Q: The target is a DUF2190 family protein: MGYADGHHDSPADTKDRLTRVGSKYRATPTGVADGDNVYLLVDSGGRLITRAQYRAATFKVIDAVAITAGTPATVWTPASGKTVRLLGWALSSTAGAALEFQDSGTPGTVIAQTPLLAAAGVHNSPDIGEGVALAAADNTLELDVTATSTVSGMVFGVEE
The starting binder is a nanobody, numbered sequentially along its chain: DVQLVESGGGLVQPGGSLRLSCVASGFRFSRSSMGWVRQAPGKGLEWVSDIYIDGTTDYADSVKGRFAISRDNAKNTLYLQMNRLKPEDTAVYYCARHSRDIDDGKNTEKLIAGQGTQVTVSS

In silico complex, binder last:
């Protein structure tokens, strides 16, 4: 079935044969059932309505916890059967240190690490893309430090 | 998988000495703070000593001056030298790797320990 005809809102130029794709404005969008045909939706100005699908983030707060170097602290225990994927952090330390993220399945092995700071400071993650998943479901995310320090802030990611 | 295998226990007279060993595998031993705990018959666990990754040590008051903790990172081995042993030191001694759980505002100690080695001090 051919609906294509010319250009939207321009003088007629009938040389181009296009299939037109319409969209619909609804002030109150309705839900759909599985298997329904749906329109692409627009707002009142004709702009396409999209919603990025983000995975629900989990945030784990670290509230001024003293961490002794070599004695890691579990900061994130996932729900049973889930795998932690670390997506980032915003942390401070009271001593010059690097922060070491570890996987409980391979204790002491660093899966992500912050730069070593010369003194107390802030460790914010860069954009680490898809992040770092722990090796197996149920493994916990551990945090260690290269020098004993009080750590504050949060880590975030998803359980998948 | 983490394994801790204690050895070196036995029967000794009061005033004697023993040296306990603990061979570790399945984790980065040199990046882990380690310790000894003990359990006397019919009693709960008692902390004995810790050694940290910077080499500093700490002891329970009951053993300070008599026991010495040490480690050999090249051999993944933790040691406890026990001198001037007393009948009160009779216990199963466990090598332990310490951690904490701080998720959701917790503050709970976590221990991974071996099967232990028996020390008996009697005349």
């Amino acid at each position: 079935m051919g609906y294509a005809d010319g250009h939207h809102d321009s003088p007629a130029d009938t040389k181009d044969r296009l299939t037109r794709v319409g969209s619909k404005y609804r002030a109150t969008p309705t839900g759909v059932a599985d298997g329904d045909n749906v329109y692409l939706l627009v707002d009142s100005g004709g702009r396409l309505i999209t919603r990025a699908q983000y995975r629900a983030a989990t945030f784990k707060v670290i509230d001024a916890v003293a961490i002794t170097a070599g004695t890691p602290a579990t900061v994130w225990t996932p729900a049973s059967g889930k795998t932690v994927r670390l997506l980032g952090w915003a942390l401070s330390s009271t001593a010059g240190a690097a922060l070491e993220f570890q996987d409980s399945g391979t204790p002491g092995t660093v899966i992500a690490q912050t730069p070593l700071l010369a003194a107390a400071g802030v460790h914010n993650s860069p954009d680490i893309g898809e992040g770092v998943a722990l090796a197996a479901a149920d493994n916990t995310l551990e945090l260690d430090v290269t020098a004993t320090s009080t750590v504050s802030g949060m880590v975030f990611g998803v359980e998948e | 998988d983490v394994q801790l295998v204690e050895s070196g226990g036995g029967l000794v007279q009061p005033g004697g000495s023993l040296r306990l060993s603990c061979v570790a595998s399945g984790f980065r031993f040199s990046r882990s703070s380690m310790g000894w705990v003990r359990q006397a018959p019919g009693k709960g666990l008692e902390w004995v000593s810790d050694i940290y990754i910077d080499g500093t040590t700490d002891y329970a008051d009951s053993v300070k001056g008599r026991f010495a903790i040490s480690r050999d990172n090249a051999k993944n081995t933790l040691y406890l030298q026990m001198n001037r042993l007393k009948p009160e030191d009779t216990a199963v001694y466990y090598c332990a790797r310490h951690s904490r759980d701080i998720d959701d505002g917790k503050n709970t100690e976590k221990l991974i320990a071996g099967q232990g080695t028996q020390v008996t001090v009697s005349s």

A: All structures and binding outcomes here are computed, not measured, and may be mistaken.

Q: The binder's Ser33 hydrogen-bonds to the target's backbone at Ala69 and Gly70. Would S33T be an upgrade?

A: Yes, a predicted upgrade, so it becomes the reference, our best design so far. Thr33 keeps the backbone pairing with Gly70 and trades the Ala69 bond for bonds to the target's Gly70 backbone and Thr71. Its extra methyl may help orient the hydroxyl against this loop.

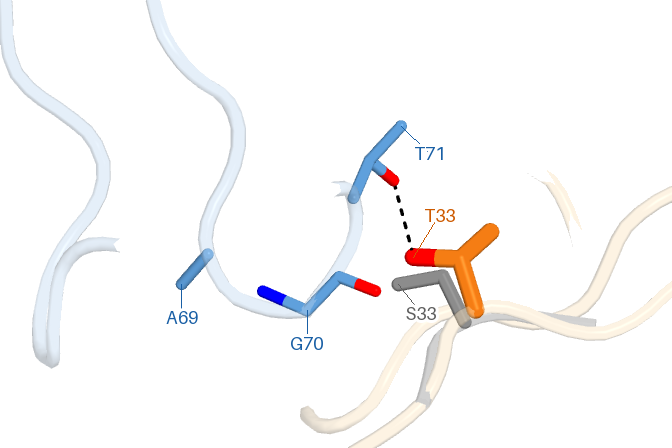
S33T, with the old side chain gray, the new one orange, and target residues Ala69, Gly70 and Thr71 blue. In every panel, a dashed line is a polar contact in that particular model; the text follows the consensus of the predictions, so the two can differ.

Q: Binder Phe27 rests on target Pro107, while binder Arg100 bonds to the target backbone at Ala66, Pro72 and Thr74. Do F27L and R100F together strengthen or weaken binding?

A: They are predicted to strengthen it, and both enter the reference. Leu27 still meets Pro107. Phe100 loses the Ala66 bond but keeps the backbone pairing and lies against target Val65, Thr71, Pro72 and Ala73. Binder Arg97 also gains a salt bridge to target Glu142. Better nonpolar fit may help, but this trial cannot separate the swaps.

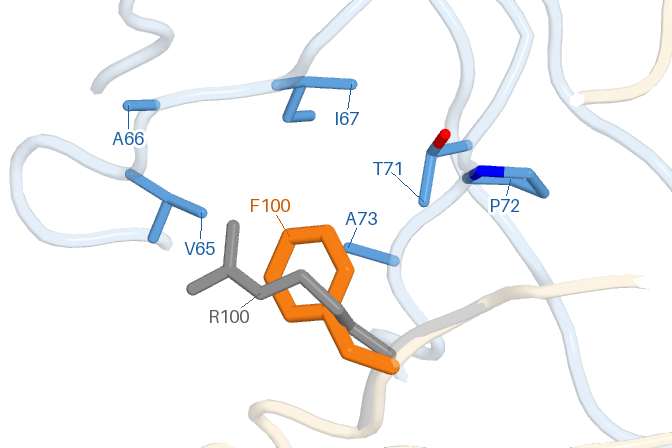
R100F beside target Val65, Ala66, Thr71, Pro72 and Ala73.

Q: Binder Ser30 has no lasting target contact, and Ile53 sits against the target's Ala69 and Gly70. Can S30G with I53V be regarded as beneficial?

A: No, the pair is predicted to be inconsequential, and the reference stands. Gly30 is likewise uninvolved, and the shorter Val53 only grazes the loop, suggesting that isoleucine's extra carbon adds little.

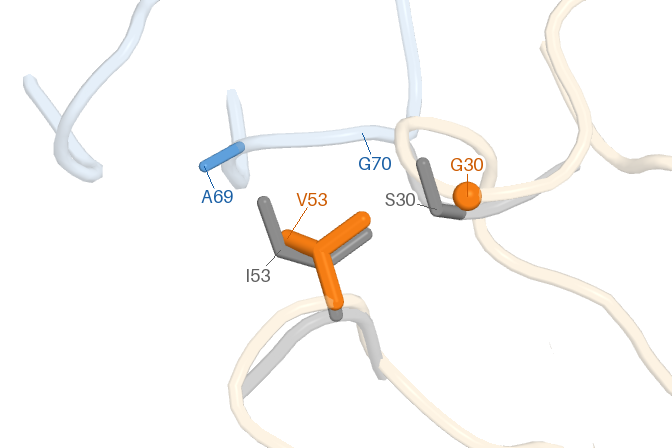
I53V and S30G, with target Ala69 and Gly70.

Q: Binder Asp103 forms a salt bridge with target Lys60, touches Val75 and Trp76, and bonds to the backbone of Thr74 and Thr77. Its neighbor Asp104 has no regular partner. What happens with D103T and D104H?

A: Predicted binding stays put, as does the reference. Thr103 gives up the salt bridge and hydrogen bonds but nestles against target Thr74, Val75 and Trp76, while His104 stays free. Threonine's branched shape may suit this strand well enough to compensate.

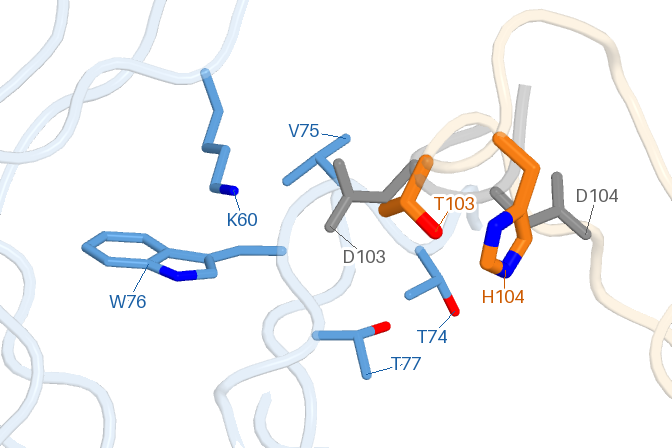
D103T and D104H, with target Lys60 and Thr74 through Thr77.

Q: Binder Phe100 covers target Val65 and Thr71 through Ala73. Does the reversal F100R retain less affinity than the reference?

A: No, its predicted affinity is about the same, and Phe100 stays. Arg100 loses that packing but recovers the bond to target Ala66, and binder Asp104 gains a salt bridge to target Lys60. Either residue pairs its backbone with target Pro72 and Thr74, which may matter more than the side chain. By inference, the earlier gain owes more to F27L.

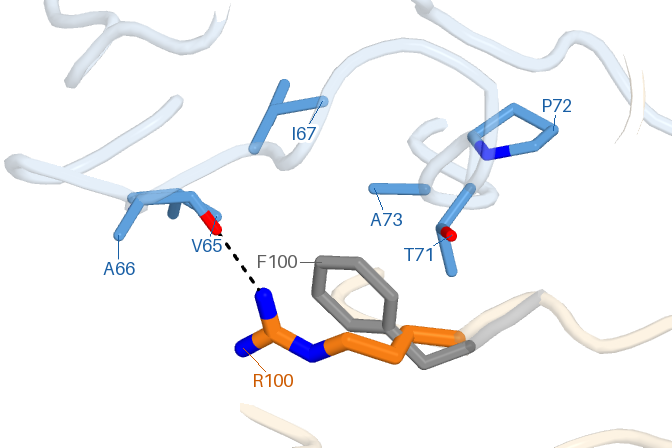
F100R beside target Val65, Ala66, Pro72 and Ala73.

Q: Binder Leu27 touches target Pro107, while Thr33 and Ile53 meet the target loop from Ala69 to Thr71. True or false: a variant with L27F, T33D and I53V binds about as well as the reference?

A: False; it is predicted to bind far worse and is dropped. It cannot be placed reliably on the target, so its contacts are unknown. Since I53V seems tolerated, suspicion falls on aspartate's charge near backbone carbonyls, the return of Phe27, or both.

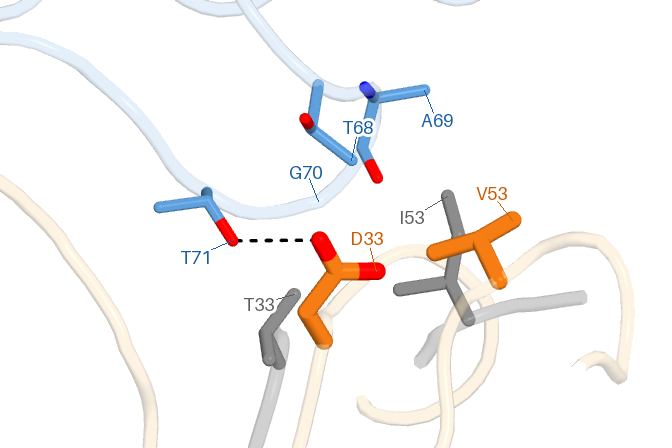
T33D and I53V, with target Thr68 through Thr71.

Q: Suppose someone combines I53V and F100R, where the binder leans on target Ala69 and Gly70 and on the patch around Pro72. Is that an upgrade?

A: No, the prediction is more of a wash, leaving the reference unchanged. Val53 reaches the same loop residues, and Arg100 again bonds to target Ala66 while preserving the backbone pairing. Both positions appear to allow some latitude.

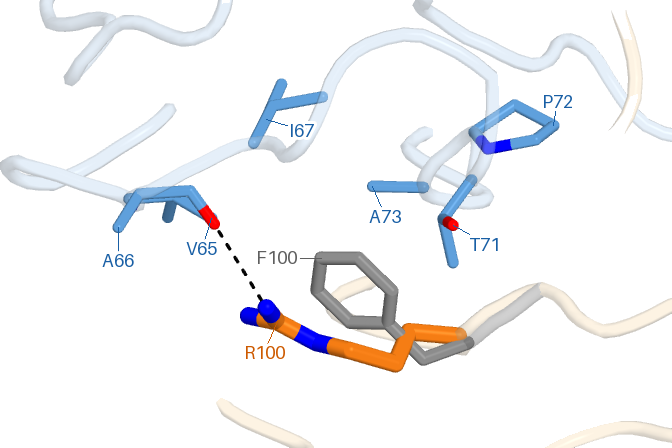
F100R with target Val65 through Ile67 and Thr71 through Ala73.

Q: Binder Arg28 forms a salt bridge with target Glu100 and bonds to Pro107 and Gly108. Binder Asp103 holds target Lys60 and Thr74 through Thr77, and binder Lys110 bonds to Thr74. Do R28L, D103N and K110T strengthen or weaken binding?

A: They are predicted to weaken it, and none is kept. Leu28 stays against the loop but loses the salt bridge and the Gly108 bond. Asn103 bonds only to Thr77, and Thr110 disengages. Losing these polar links probably hurts, though no single swap can be blamed.

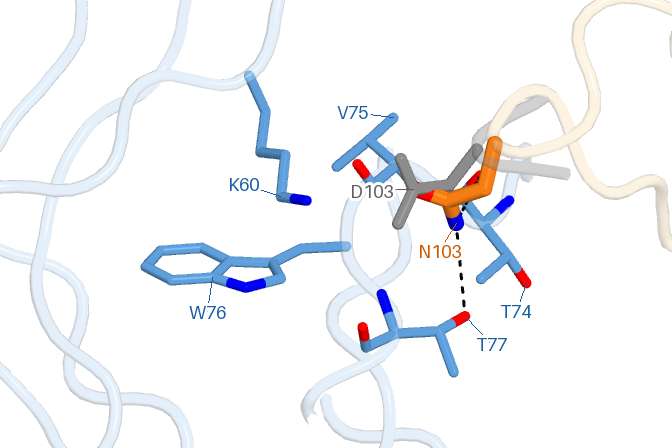
D103N with target Lys60 and Thr74 through Thr77.

Q: Binder Ile102 sits among target Ile62, Val65, Ala73 and Val75. Binder Leu27 meets target Pro107, and Asp103 pairs with target Lys60. Are L27W, I102T and D103F together beneficial?

A: No, they are predicted to be highly detrimental, so the reference holds. No dependable bound arrangement emerges, leaving no contacts to explain it. A polar threonine in a greasy patch is one possible cause, and crowding by the new aromatic rings is another.

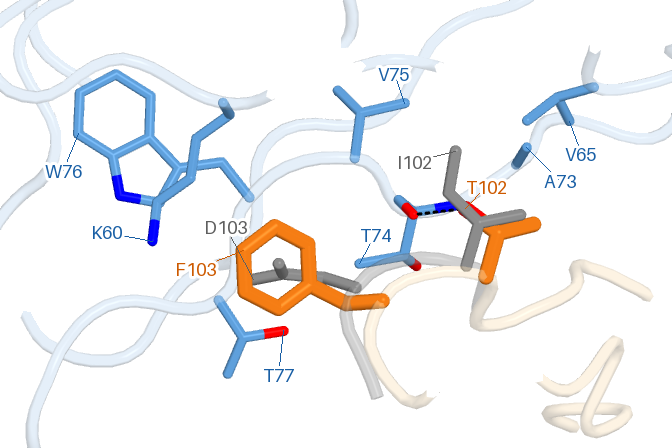
I102T and D103F, with target Lys60, Val65, Ala73, Val75 and Trp76.

Q: Binder Gly26 skims target Thr106 and Pro107, Arg31 bonds to the backbone of target Val145, and Lys110 bonds to target Thr74. What happens with G26T, R31Q and K110L?

A: Predicted binding decreases, and the swaps are set aside. Thr26 still only skims, Gln31 merely brushes target Gly70 and Asp144, and Leu110 loses touch. Binder Glu109 picks up a bond to Thr74, but that may not make up for removing the long, positive side chains.

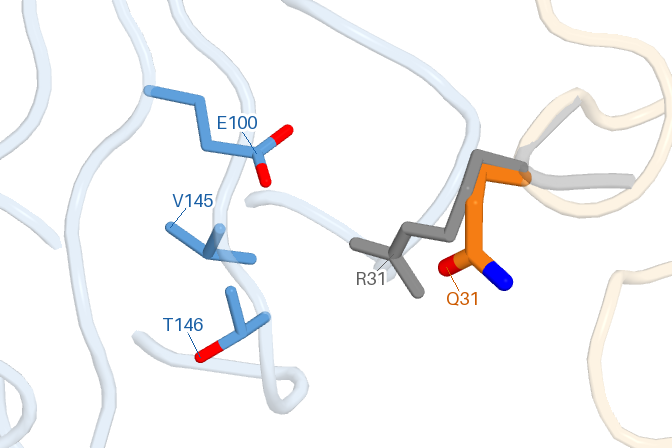
R31Q with target Glu100, Val145 and Thr146.

Q: Binder Ile102 fills that nonpolar patch and pairs its backbone with target Thr74. Does I102V alone retain less affinity?

A: No, it is expected to retain about the same, and Ile102 stays. Val102 no longer reaches target Ile62 but keeps Val65, Ala73, Val75 and the backbone pairing. A smaller branched hydrophobe apparently suffices.

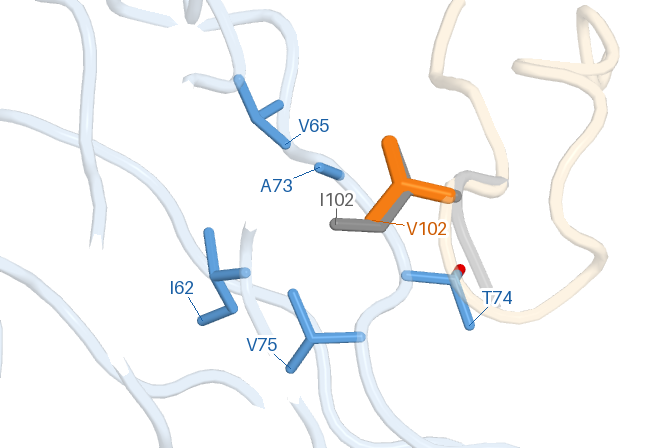
I102V among target Ile62, Val65, Ala73, Thr74 and Val75.

Q: Binder Leu27 lies on target Pro107, and Lys110 bonds to target Thr74. True or false: L27F with K110F leaves binding about equal?

A: False; modelled binding is far worse, and neither swap is kept. Phe27 still touches Pro107, but binder Ile112 no longer does. Phe110 finds no stable partner, and binder Phe100 slips off target Thr71. A bulkier residue at 27 may disturb the fit around the proline, though losing the lysine could also contribute.

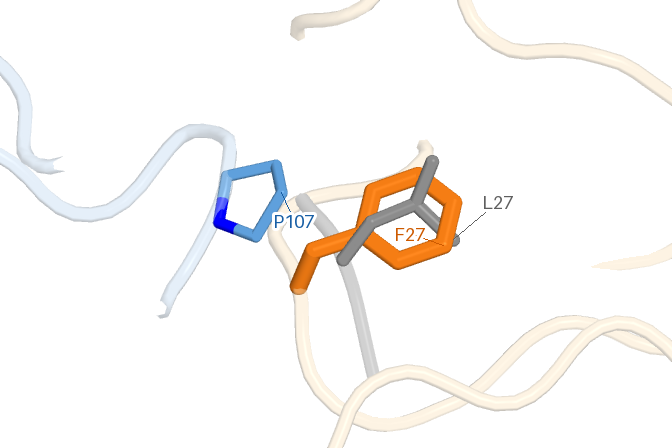
L27F beside target Pro107.

Q: Binder Ile53 touches target Ala69 and Gly70, Asp103 holds target Lys60 and the nearby strand, and binder Glu109 has no persistent contact. Would I53V, D103T and E109P be an upgrade?

A: Yes, a predicted upgrade, and all three join the reference. Val53 keeps Ala69, Thr103 lies along target Thr74, Val75 and Trp76, and Pro109 does not engage the target, so the contacts do not explain the gain. Because the first two swaps appear in neutral trials, proline stiffening the binder's loop is plausible, but no variant isolates it.

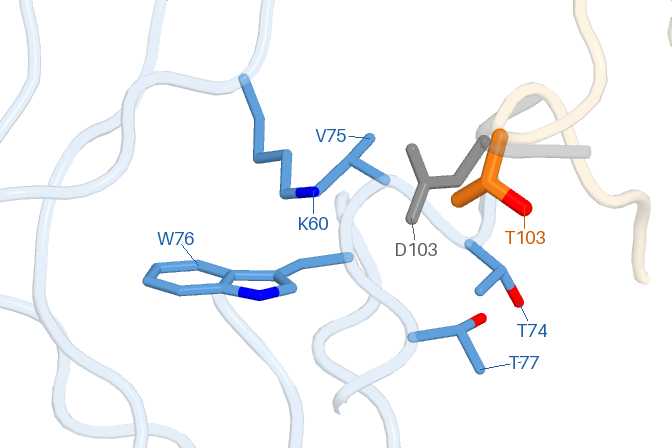
D103T with target Lys60, Thr74, Val75 and Trp76.

Q: Binder Val53 now rests on target Ala69, and Asp101 on target Thr74. Do V53M and D101Y strengthen or weaken binding?

A: They are predicted to weaken it, so the reference remains. Met53 and Tyr101 keep those partners, but binder Ile102 loses target Ile62 and its backbone bond to Thr74. The larger side chains may nudge the binder's loop out of line with the strand.

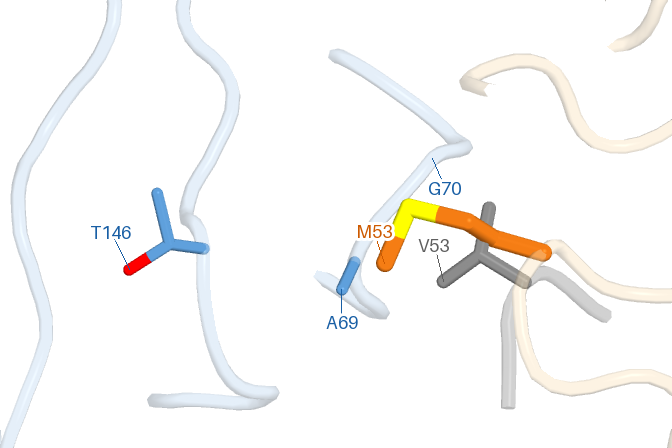
V53M with target Ala69, Gly70 and Thr146.

Q: Binder Thr33 hydrogen-bonds to target Gly70 and Thr71. Can T33Y be regarded as beneficial?

A: No, it is predicted to be severely detrimental, and Thr33 stays. Tyr33 presses on target Thr68, Gly70 and Thr71 and keeps the backbone pairing, but threonine's side-chain bonds vanish and binder Val53 leaves target Ala69. The ring probably carries its hydroxyl too far out and crowds the loop.

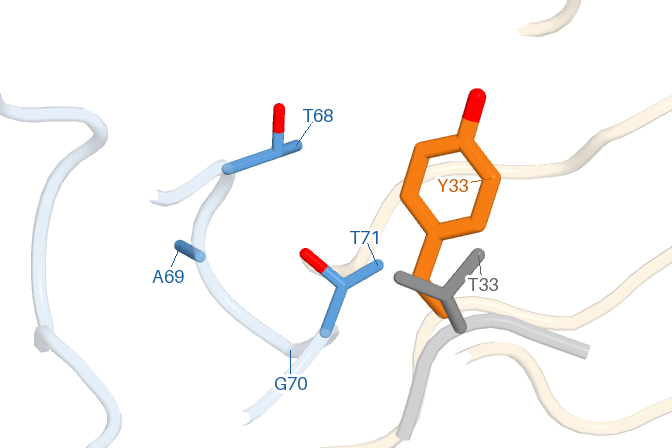
T33Y beside target Thr68 through Thr71.

Q: Which design is best overall?

A: The one carrying F27L, S33T, I53V, R100F, D103T and E109P, predicted to bind far better than the start: DVQLVESGGGLVQPGGSLRLSCVASGLRFSRSTMGWVRQAPGKGLEWVSDIYVDGTTDYADSVKGRFAISRDNAKNTLYLQMNRLKPEDTAVYYCARHSFDITDGKNTPKLIAGQGTQVTVSS

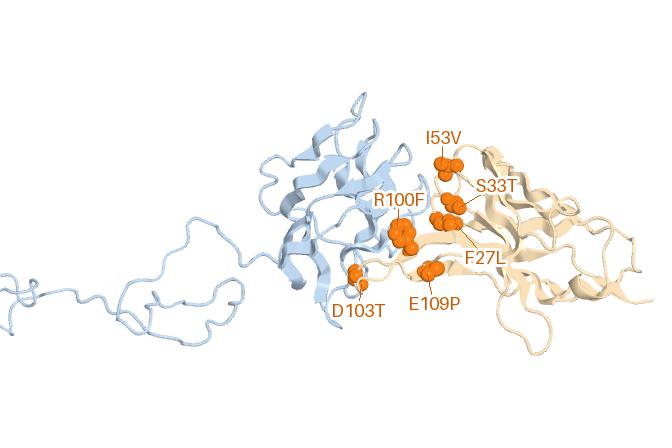
The final complex, with the target pale blue, the binder pale orange, and side chains that differ from the start as orange spheres.

Q: What does this target want from a binder?

A: The predictions favor backbone pairing of binder positions 100 and 102 with target Pro72 and Thr74. Position 100 takes phenylalanine or arginine, 102 suits isoleucine or valine, and 103 accepts threonine or aspartate. Against the target's Ala69 to Thr71 loop, they favor a small hydroxyl-bearing threonine at binder position 33 and a compact hydrophobe at 53. Against target Pro107, leucine looks preferable at binder position 27.

Less certainly, since the evidence comes from combined swaps, they favor the binder's positive Arg28, Arg31 and Lys110, along with Pro109. They argue most clearly against tyrosine at 33, and more tentatively against a negative charge there, aromatics at 27, a polar residue at 102, and added bulk at 53 and 101 together.